A tyrosine sits in a short loop between two helices of our target, the anaerobic benzoate catabolism transcriptional regulator from Bacillota. The binder is a 122-residue nanobody.

Target: MENNLDNSMILTLFGEQVKNFRTKQYLTQAELAEKSHLHRNSIVLIENGKQNPTLTLMYKLSFALNVKMKDLVDDL

Starting binder: QVQLQESGGGLVQAGDSLRLSCTTSGSTSSISIDGWFRQAPGEEREFGASIDRDGSTLYADSVKGRFTISRDNAKNTVYLQMNSLKAEDTAVYYCAALLLLGPSGGSFDKYWGQGTQVTVSS

Computed backbone of the complex, before any changes:
């Protein structure tokens, strides 16, 4: 028996981790977008599990949040 | 309404320890995350440490391993234990409270204390 995560569940868990690190640092979605050089709408969609982030987008988020990329996926 | 008051700042020497306290009042049960920020002369206010209601903590890399945030719910007080202080830790330290608005966490209110000066002589 194996643990099955579908794409929707993976994106939801990743988005929640981004939101967790963002709010723990008192950052608004707009502020995170500015720090990561991403559009604010992308932050909203990612945090709500509605956008599949590319590897480079995950890297930009990790840099902006001052964490490692592994920390963003730690709960997956 | 949430009000925050820091105490415990002062002048210390490099290598010393110092404990900051932040007493919160008002709607304290509404606080989702407590934190400490700092602002060095000529710099922007930067994140230092935070603690959520579950006791989960986050630290900036510059203080990780030297600073410890904790909370005493009975006293409505948040502490920052600062060990192995360095000259670059010189800053005004602000405690902060974040109140999440709505389930998405996309909006929140932030509240700040007035700040307490920490000066570390080398």
């Amino acid at each position: 028996m194996e643990n099955n995560l579908d794409n929707s569940m993976i994106l939801t868990l990743f988005g929640e981790q981004v939101k967790n690190f963002r709010t723990k640092q008192y950052l608004t979605q707009a502020e995170l977008a500015e720090k990561s050089h991403l559009h604010r709408n992308s932050i909203v969609l990612i945090e709500n599990g509605k956008q599949n982030p590319t590897l480079t987008l995950m890297y930009k988020l990790s840099f902006a949040l001052n964490v490692k990329m592994k920390d963003l996926v730690d709960d997956l | 309404q949430v009000q925050l008051q820091e105490s415990g700042g002062g002048l210390v020497q490099a290598g010393d320890s110092l404990r900051l306290s932040c007493t919160t009042s008002g709607s304290t049960s509404s606080i989702s995350i407590d934190g400490w920020f700092r602002q060095a002369p000529g710099e922007e206010r930067e994140f230092g440490a935070s603690i959520d209601r579950d006791g989960s903590t986050l630290y900036a890399d510059s203080v990780k391993g030297r600073f410890t945030i904790s909370r005493d719910n009975a006293k409505n007080t948040v502490y920052l234990q600062m060990n192995s202080l360095k000259a670059e830790d010189t800053a005004v330290y602000y405690c902060a409270a974040l109140l999440l608005l709505g389930p998405s966490g996309g909006s929140f209110d932030k509240y700040w204390g007035q700040g307490t000066q920490v000066t570390v002589s080398s």

Nothing here has been made or measured; all structures and outcomes are predictions. Numbering runs sequentially along each chain, not by an antibody scheme. Each design edits the template, the best binder so far.

Problem: D52W replaces a CDR2 aspartate in the starting binder, which has no reliable pose to read contacts from. Claim: the variant is a better binder. Agree or disagree?

Solution: Disagree; it is predicted to bind worse. It also lacks a reliable pose, so contacts cannot explain the drop.

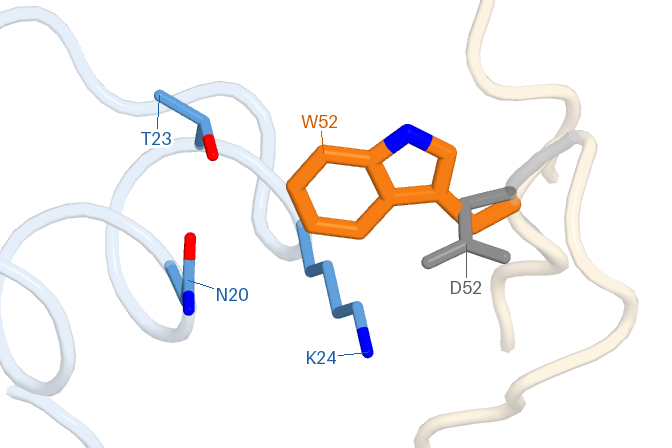
D52W near target N20, T23 and K24, with the old side chain gray, the new one orange and target residues blue. These views use one predicted model apiece and draw its polar contacts as dashes; the text goes by what most predictions agree on, which may be fewer bonds.

Problem: Predict the consequence for target engagement of F108M, at a CDR3 position whose contacts are unknown.

Solution: Engagement is predicted to strengthen, and M108 enters the template. A credible pose appears, with M108 against target Y26, L27 and T28. Flexible methionine may fit this loop better than a rigid ring.

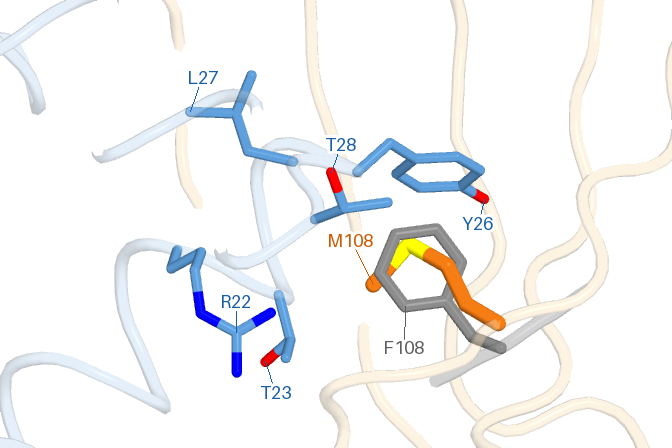
F108M with target Y26, L27 and T28.

Problem: S56 in CDR2 hydrogen-bonds to target K24, and the backbone of G105 in CDR3 to target R22. Would S56A with G105Y make the binder better?

Solution: Probably not; the prediction is far worse, and the pose becomes uncertain. Losing serine's hydroxyl or adding tyrosine's bulk could be responsible.

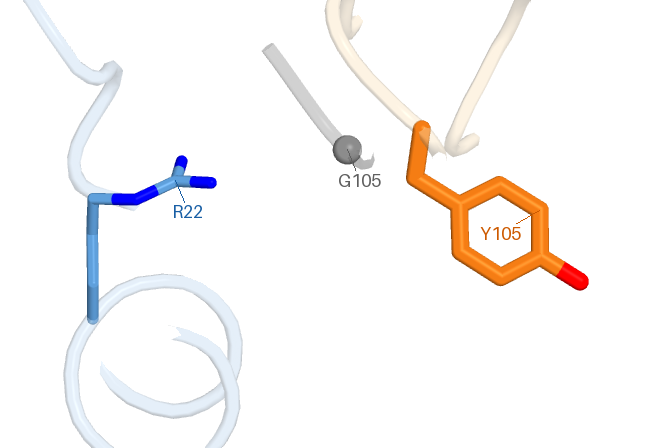
G105Y beside target R22.

Problem: L100 in CDR3 rests against target T23. Which direction does binding move with L100F?

Solution: Sharply downward, as modelled, with no dependable pose. The larger ring may be hard to accommodate in this version of the loop.

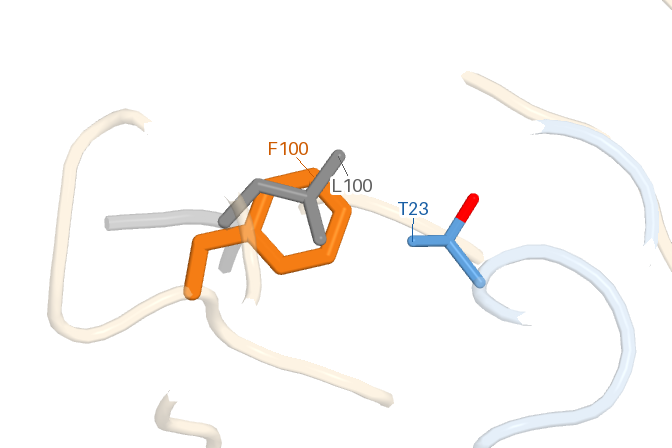
L100F beside target T23.

Problem: In CDR1, S32 has no consistent contact and D34 grazes target Y26. With S32N and D34T, does the binder hold on any differently?

Solution: Yes, it is predicted to lose much of its hold, and its placement is unclear. Such sparse contacts do not explain why.

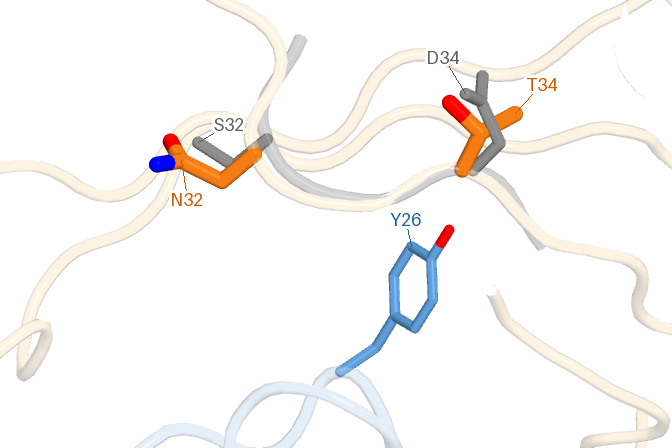
S32N and D34T with target Y26.

Problem: Binder G105 bonds through its backbone to target R22. K110 in CDR3 lies against target Y26, hydrogen-bonds to its backbone and forms a salt bridge with target E31. Identify the impact of G105N with K110L.

Solution: Predicted binding strength falls steeply, leaving no clear pose. Leucine cannot make lysine's polar contacts, a plausible cause, though G105N may contribute.

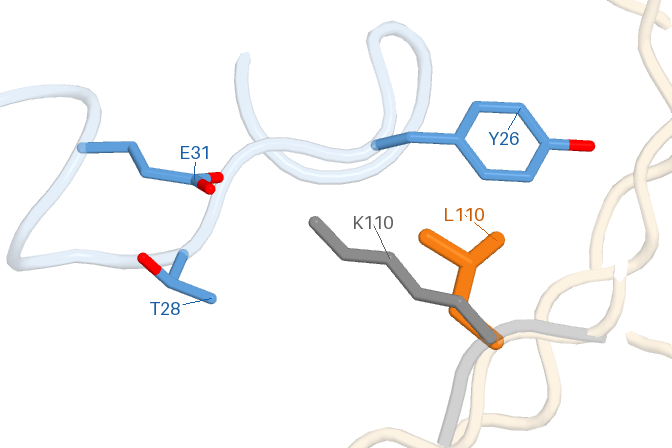
K110L with target Y26, T28 and E31.

Problem: In the template, D52 forms a salt bridge with target K24. Claim: D52Q gives a better binder. Agree or disagree?

Solution: Disagree; computed binding is far worse and the pose unreliable. Glutamine can hydrogen-bond but is longer and neutral, which suggests that pairing charges with this lysine matters.

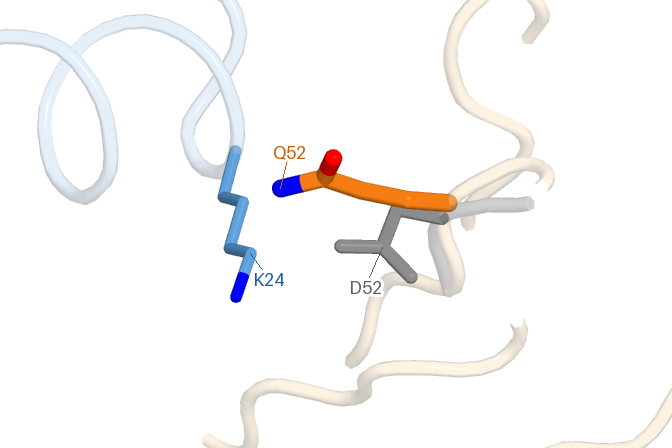
D52Q beside target K24.

Problem: Binder D34 brushes target Y26, while binder K110 engages both Y26 and E31. Predict the consequence of D34T with K110M.

Solution: Much weaker engagement is expected, without a settled pose. Methionine keeps lysine's long shape but loses its charge. That may be the cause, but D34T has also appeared in another losing pair.

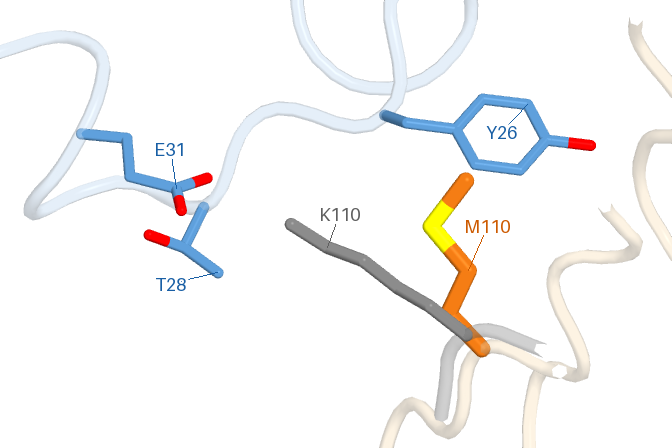
K110M laid onto the template's pose, with target Y26, T28 and E31.

Problem: I33 in CDR1 nestles against target T23, K24 and Y26, and its backbone hydrogen-bonds to Y26. Would I33F make the binder better?

Solution: Probably not; it is predicted to be far worse and cannot be placed reliably. A phenyl ring may overfill the space isoleucine occupies.

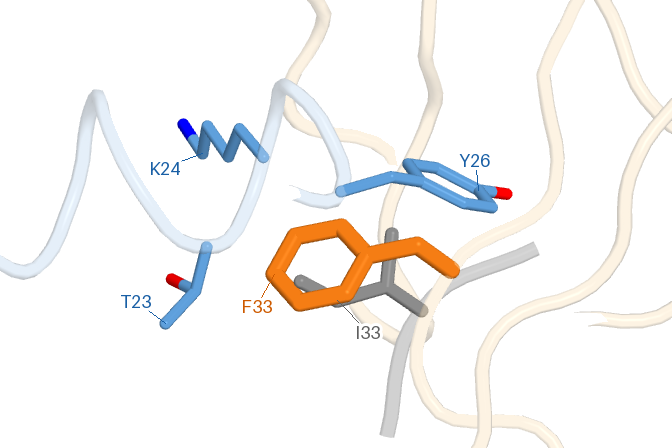
I33F with target T23, K24 and Y26.

Problem: In CDR3, L99 has no lasting contact, and the G105 backbone bonds to target R22. Which direction does binding move with L99R and G105H?

Solution: Upward, as predicted here, and both edits join the template. R99 makes no lasting contact either, and H105 keeps the R22 bond. Binder G106 gains a backbone-to-backbone hydrogen bond with target Q29, while binder S104 loses its backbone bond to target K19. The loop may have resettled, though neither edit can be credited alone.

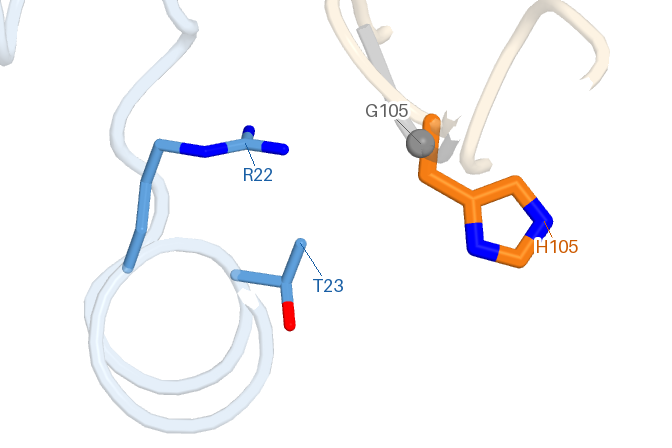
G105H with target R22 and T23.

Problem: S104 in CDR3 now skims target K19, R22, Q29 and E47. If we swap in S104Y, does the binder hold on any differently?

Solution: Yes, its modelled hold is far weaker, with no trustworthy pose. Tyrosine may be too large for this polar edge.

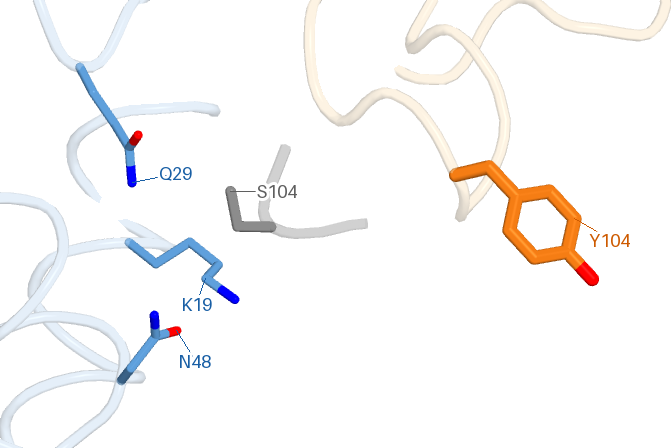
S104Y laid onto the template's pose, with target K19, Q29 and N48.

Problem: In CDR3, A96 meets target Y26 through packing and a backbone hydrogen bond, and A97 touches it lightly. Identify the impact of A96W with A97E.

Solution: Predicted binding strength decreases greatly, and the pose is unresolved. Tryptophan could crowd the tyrosine, or glutamate could bury an unpaired charge.

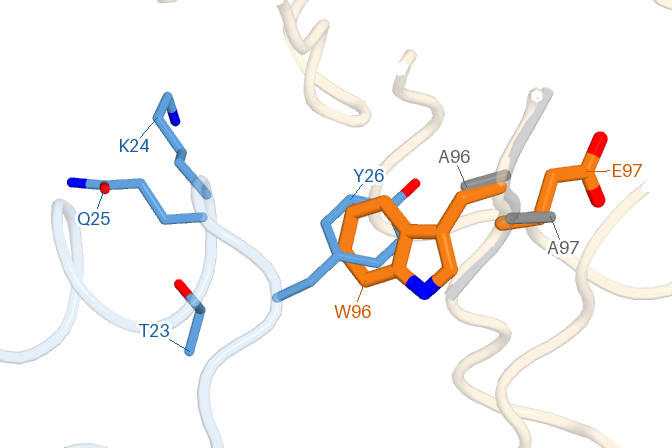
A96W and A97E laid onto the template's pose, with target T23 through Y26.

Problem: L98 in CDR3 leans on target Y26, and the binder's H105 backbone bonds to target R22. Claim: L98M with H105E gives a better binder. Agree or disagree?

Solution: Disagree; predicted binding is about equal, so the template stays. M98 contacts target T23 and Y26, and E105 retains the R22 bond. Methionine seems a fair substitute for leucine, and a backbone bond can survive a change of side chain.

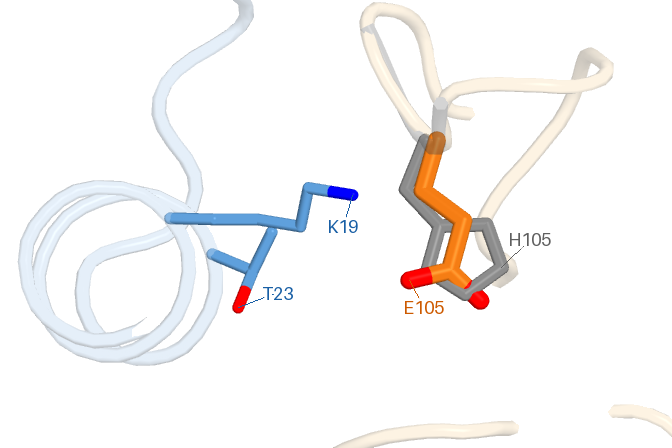
H105E with target K19 and T23.

Problem: Binder L100 still rests on target T23. Predict the consequence of L100F now that the template carries R99 and H105.

Solution: Much weaker engagement is predicted again, with no firm pose. Those two edits apparently do not make room for the ring.

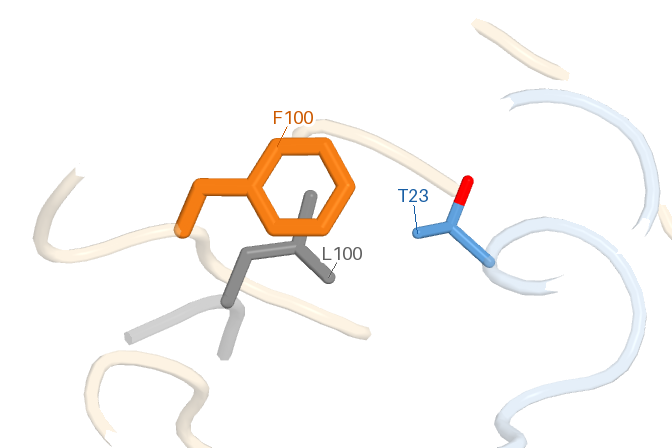
L100F beside target T23.

Problem: The backbone of G35 in CDR1 hydrogen-bonds to target Y26, which binder A97 just reaches. Would G35K with A97L make the binder better?

Solution: Probably not; modelled binding is far worse and the placement doubtful. Both edits add bulk near the tyrosine, and either might obstruct it.

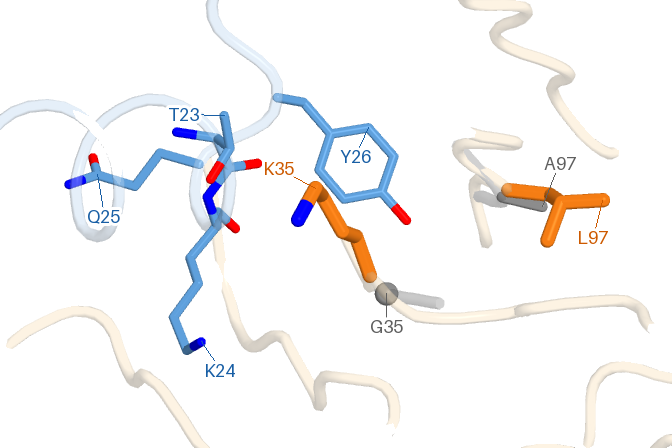
G35K and A97L laid onto the template's pose, with target T23 through Y26.

Problem: Binder L98 presses on target Y26, and binder S104 grazes target K19, R22, Q29 and E47. Which direction does binding move with L98Y and S104T?

Solution: Far downward in the prediction, with no convincing pose. A rigid ring may fit poorly where leucine and methionine both fit, although threonine's branching could also disturb the loop.

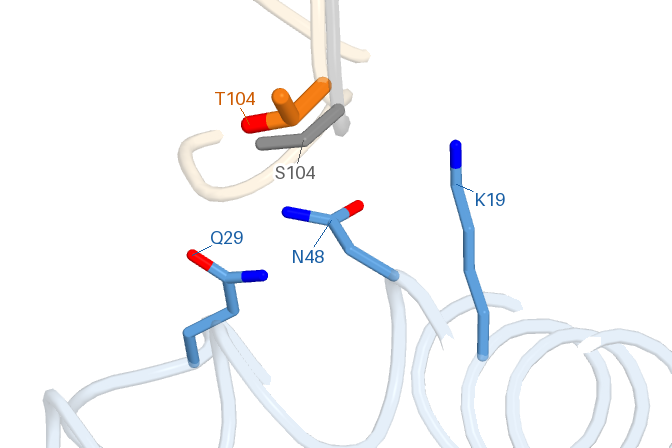
S104T with target K19, Q29 and N48.

Problem: In CDR2, S50 hydrogen-bonds to the backbone of target K24, and L58 covers target F21, K24 and Q25. With S50N and L58G, does the binder hold on any differently?

Solution: Yes, it is expected to hold far less well, and its pose is uncertain. Glycine removes a packing surface, and asparagine may misplace the hydrogen bond; either could explain the loss.

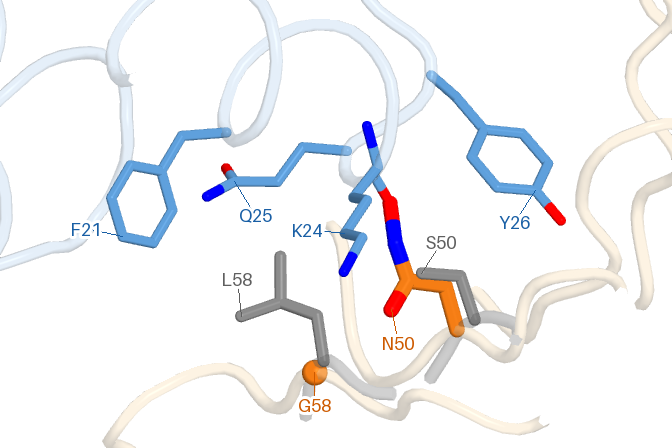
S50N and L58G with target F21, K24, Q25 and Y26.

Problem: Binder L98 lies against target Y26. Identify the impact of L98F alone.

Solution: Computed binding strength drops heavily, and no clear pose remains. This single edit supports the inference that the position suits a flexible aliphatic chain better than a ring.

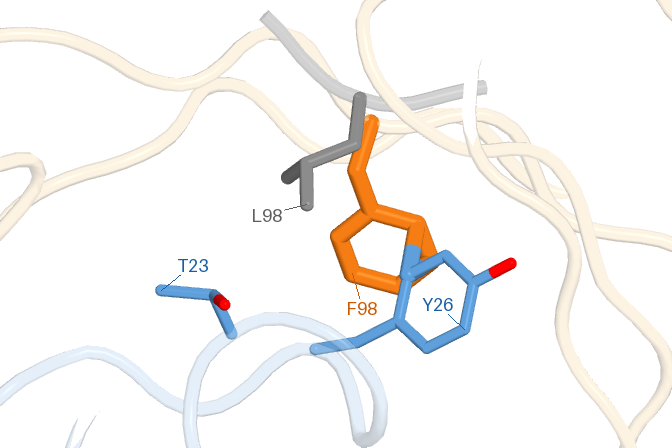
L98F with target T23 and Y26.

Problem: In CDR3, L100 contacts target T23, and G102 has no regular partner on the target. Claim: L100F with G102D gives a better binder. Agree or disagree?

Solution: Agree; it is predicted to bind far better, and both edits are kept. F100 sits against T23, while D102 has no regular target contact. L100F alone does badly on this same template, so G102D makes the difference, though it is never tried alone. The contacts do not show why; aspartate may restrict the loop to a shape that suits the ring.

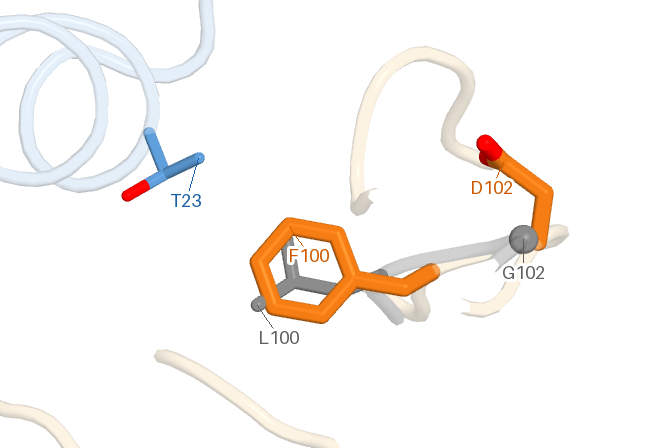
L100F and G102D with target T23.

This last design is the best overall. It carries L99R, L100F, G102D, G105H and F108M, has a confidently modelled interface, and is predicted to bind far better than the start.

Final binder: QVQLQESGGGLVQAGDSLRLSCTTSGSTSSISIDGWFRQAPGEEREFGASIDRDGSTLYADSVKGRFTISRDNAKNTVYLQMNSLKAEDTAVYYCAALRFLDPSHGSMDKYWGQGTQVTVSS

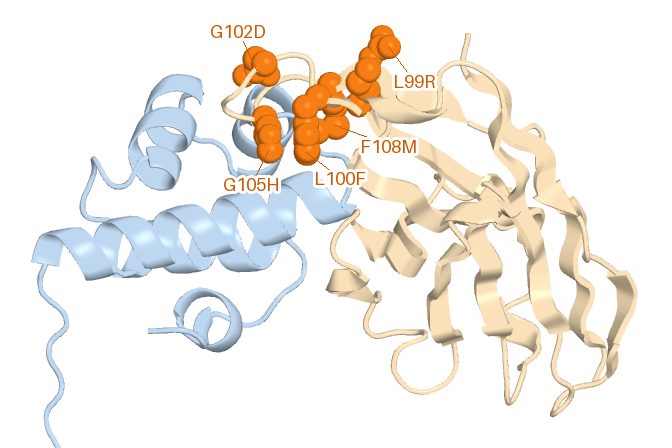
The final complex, with the target pale blue, the binder pale orange and side chains that differ from the start as orange spheres.

The predictions favor a close enclosure around target Y26. Binder I33, G35 and A96 offer it backbone hydrogen bonds, while I33, framework F37, A96, L98, M108 and K110 pack around it. Small residues appear to suit positions 35 and 96, isoleucine 33, leucine or methionine 98, and methionine 108.

Beside this enclosure, they favor complementary polar groups. Target K24 pairs with the binder's acidic D52 and hydrogen-bonds with its S50 and S56, while target E31 pairs with basic K110. Of these, only D52 is probed by single edits. Hydrophobic binder residues L58 and F47 cover target Q25, and the binder's backbone at 105 and 106 reaches target R22 and Q29.

The predictions disfavor aromatic rings at binder positions 33, 98, 104 and 108, added bulk around target Y26, and designs that remove either salt bridge. Against target T23, they favor phenylalanine at binder position 100 only when aspartate at 102 accompanies it.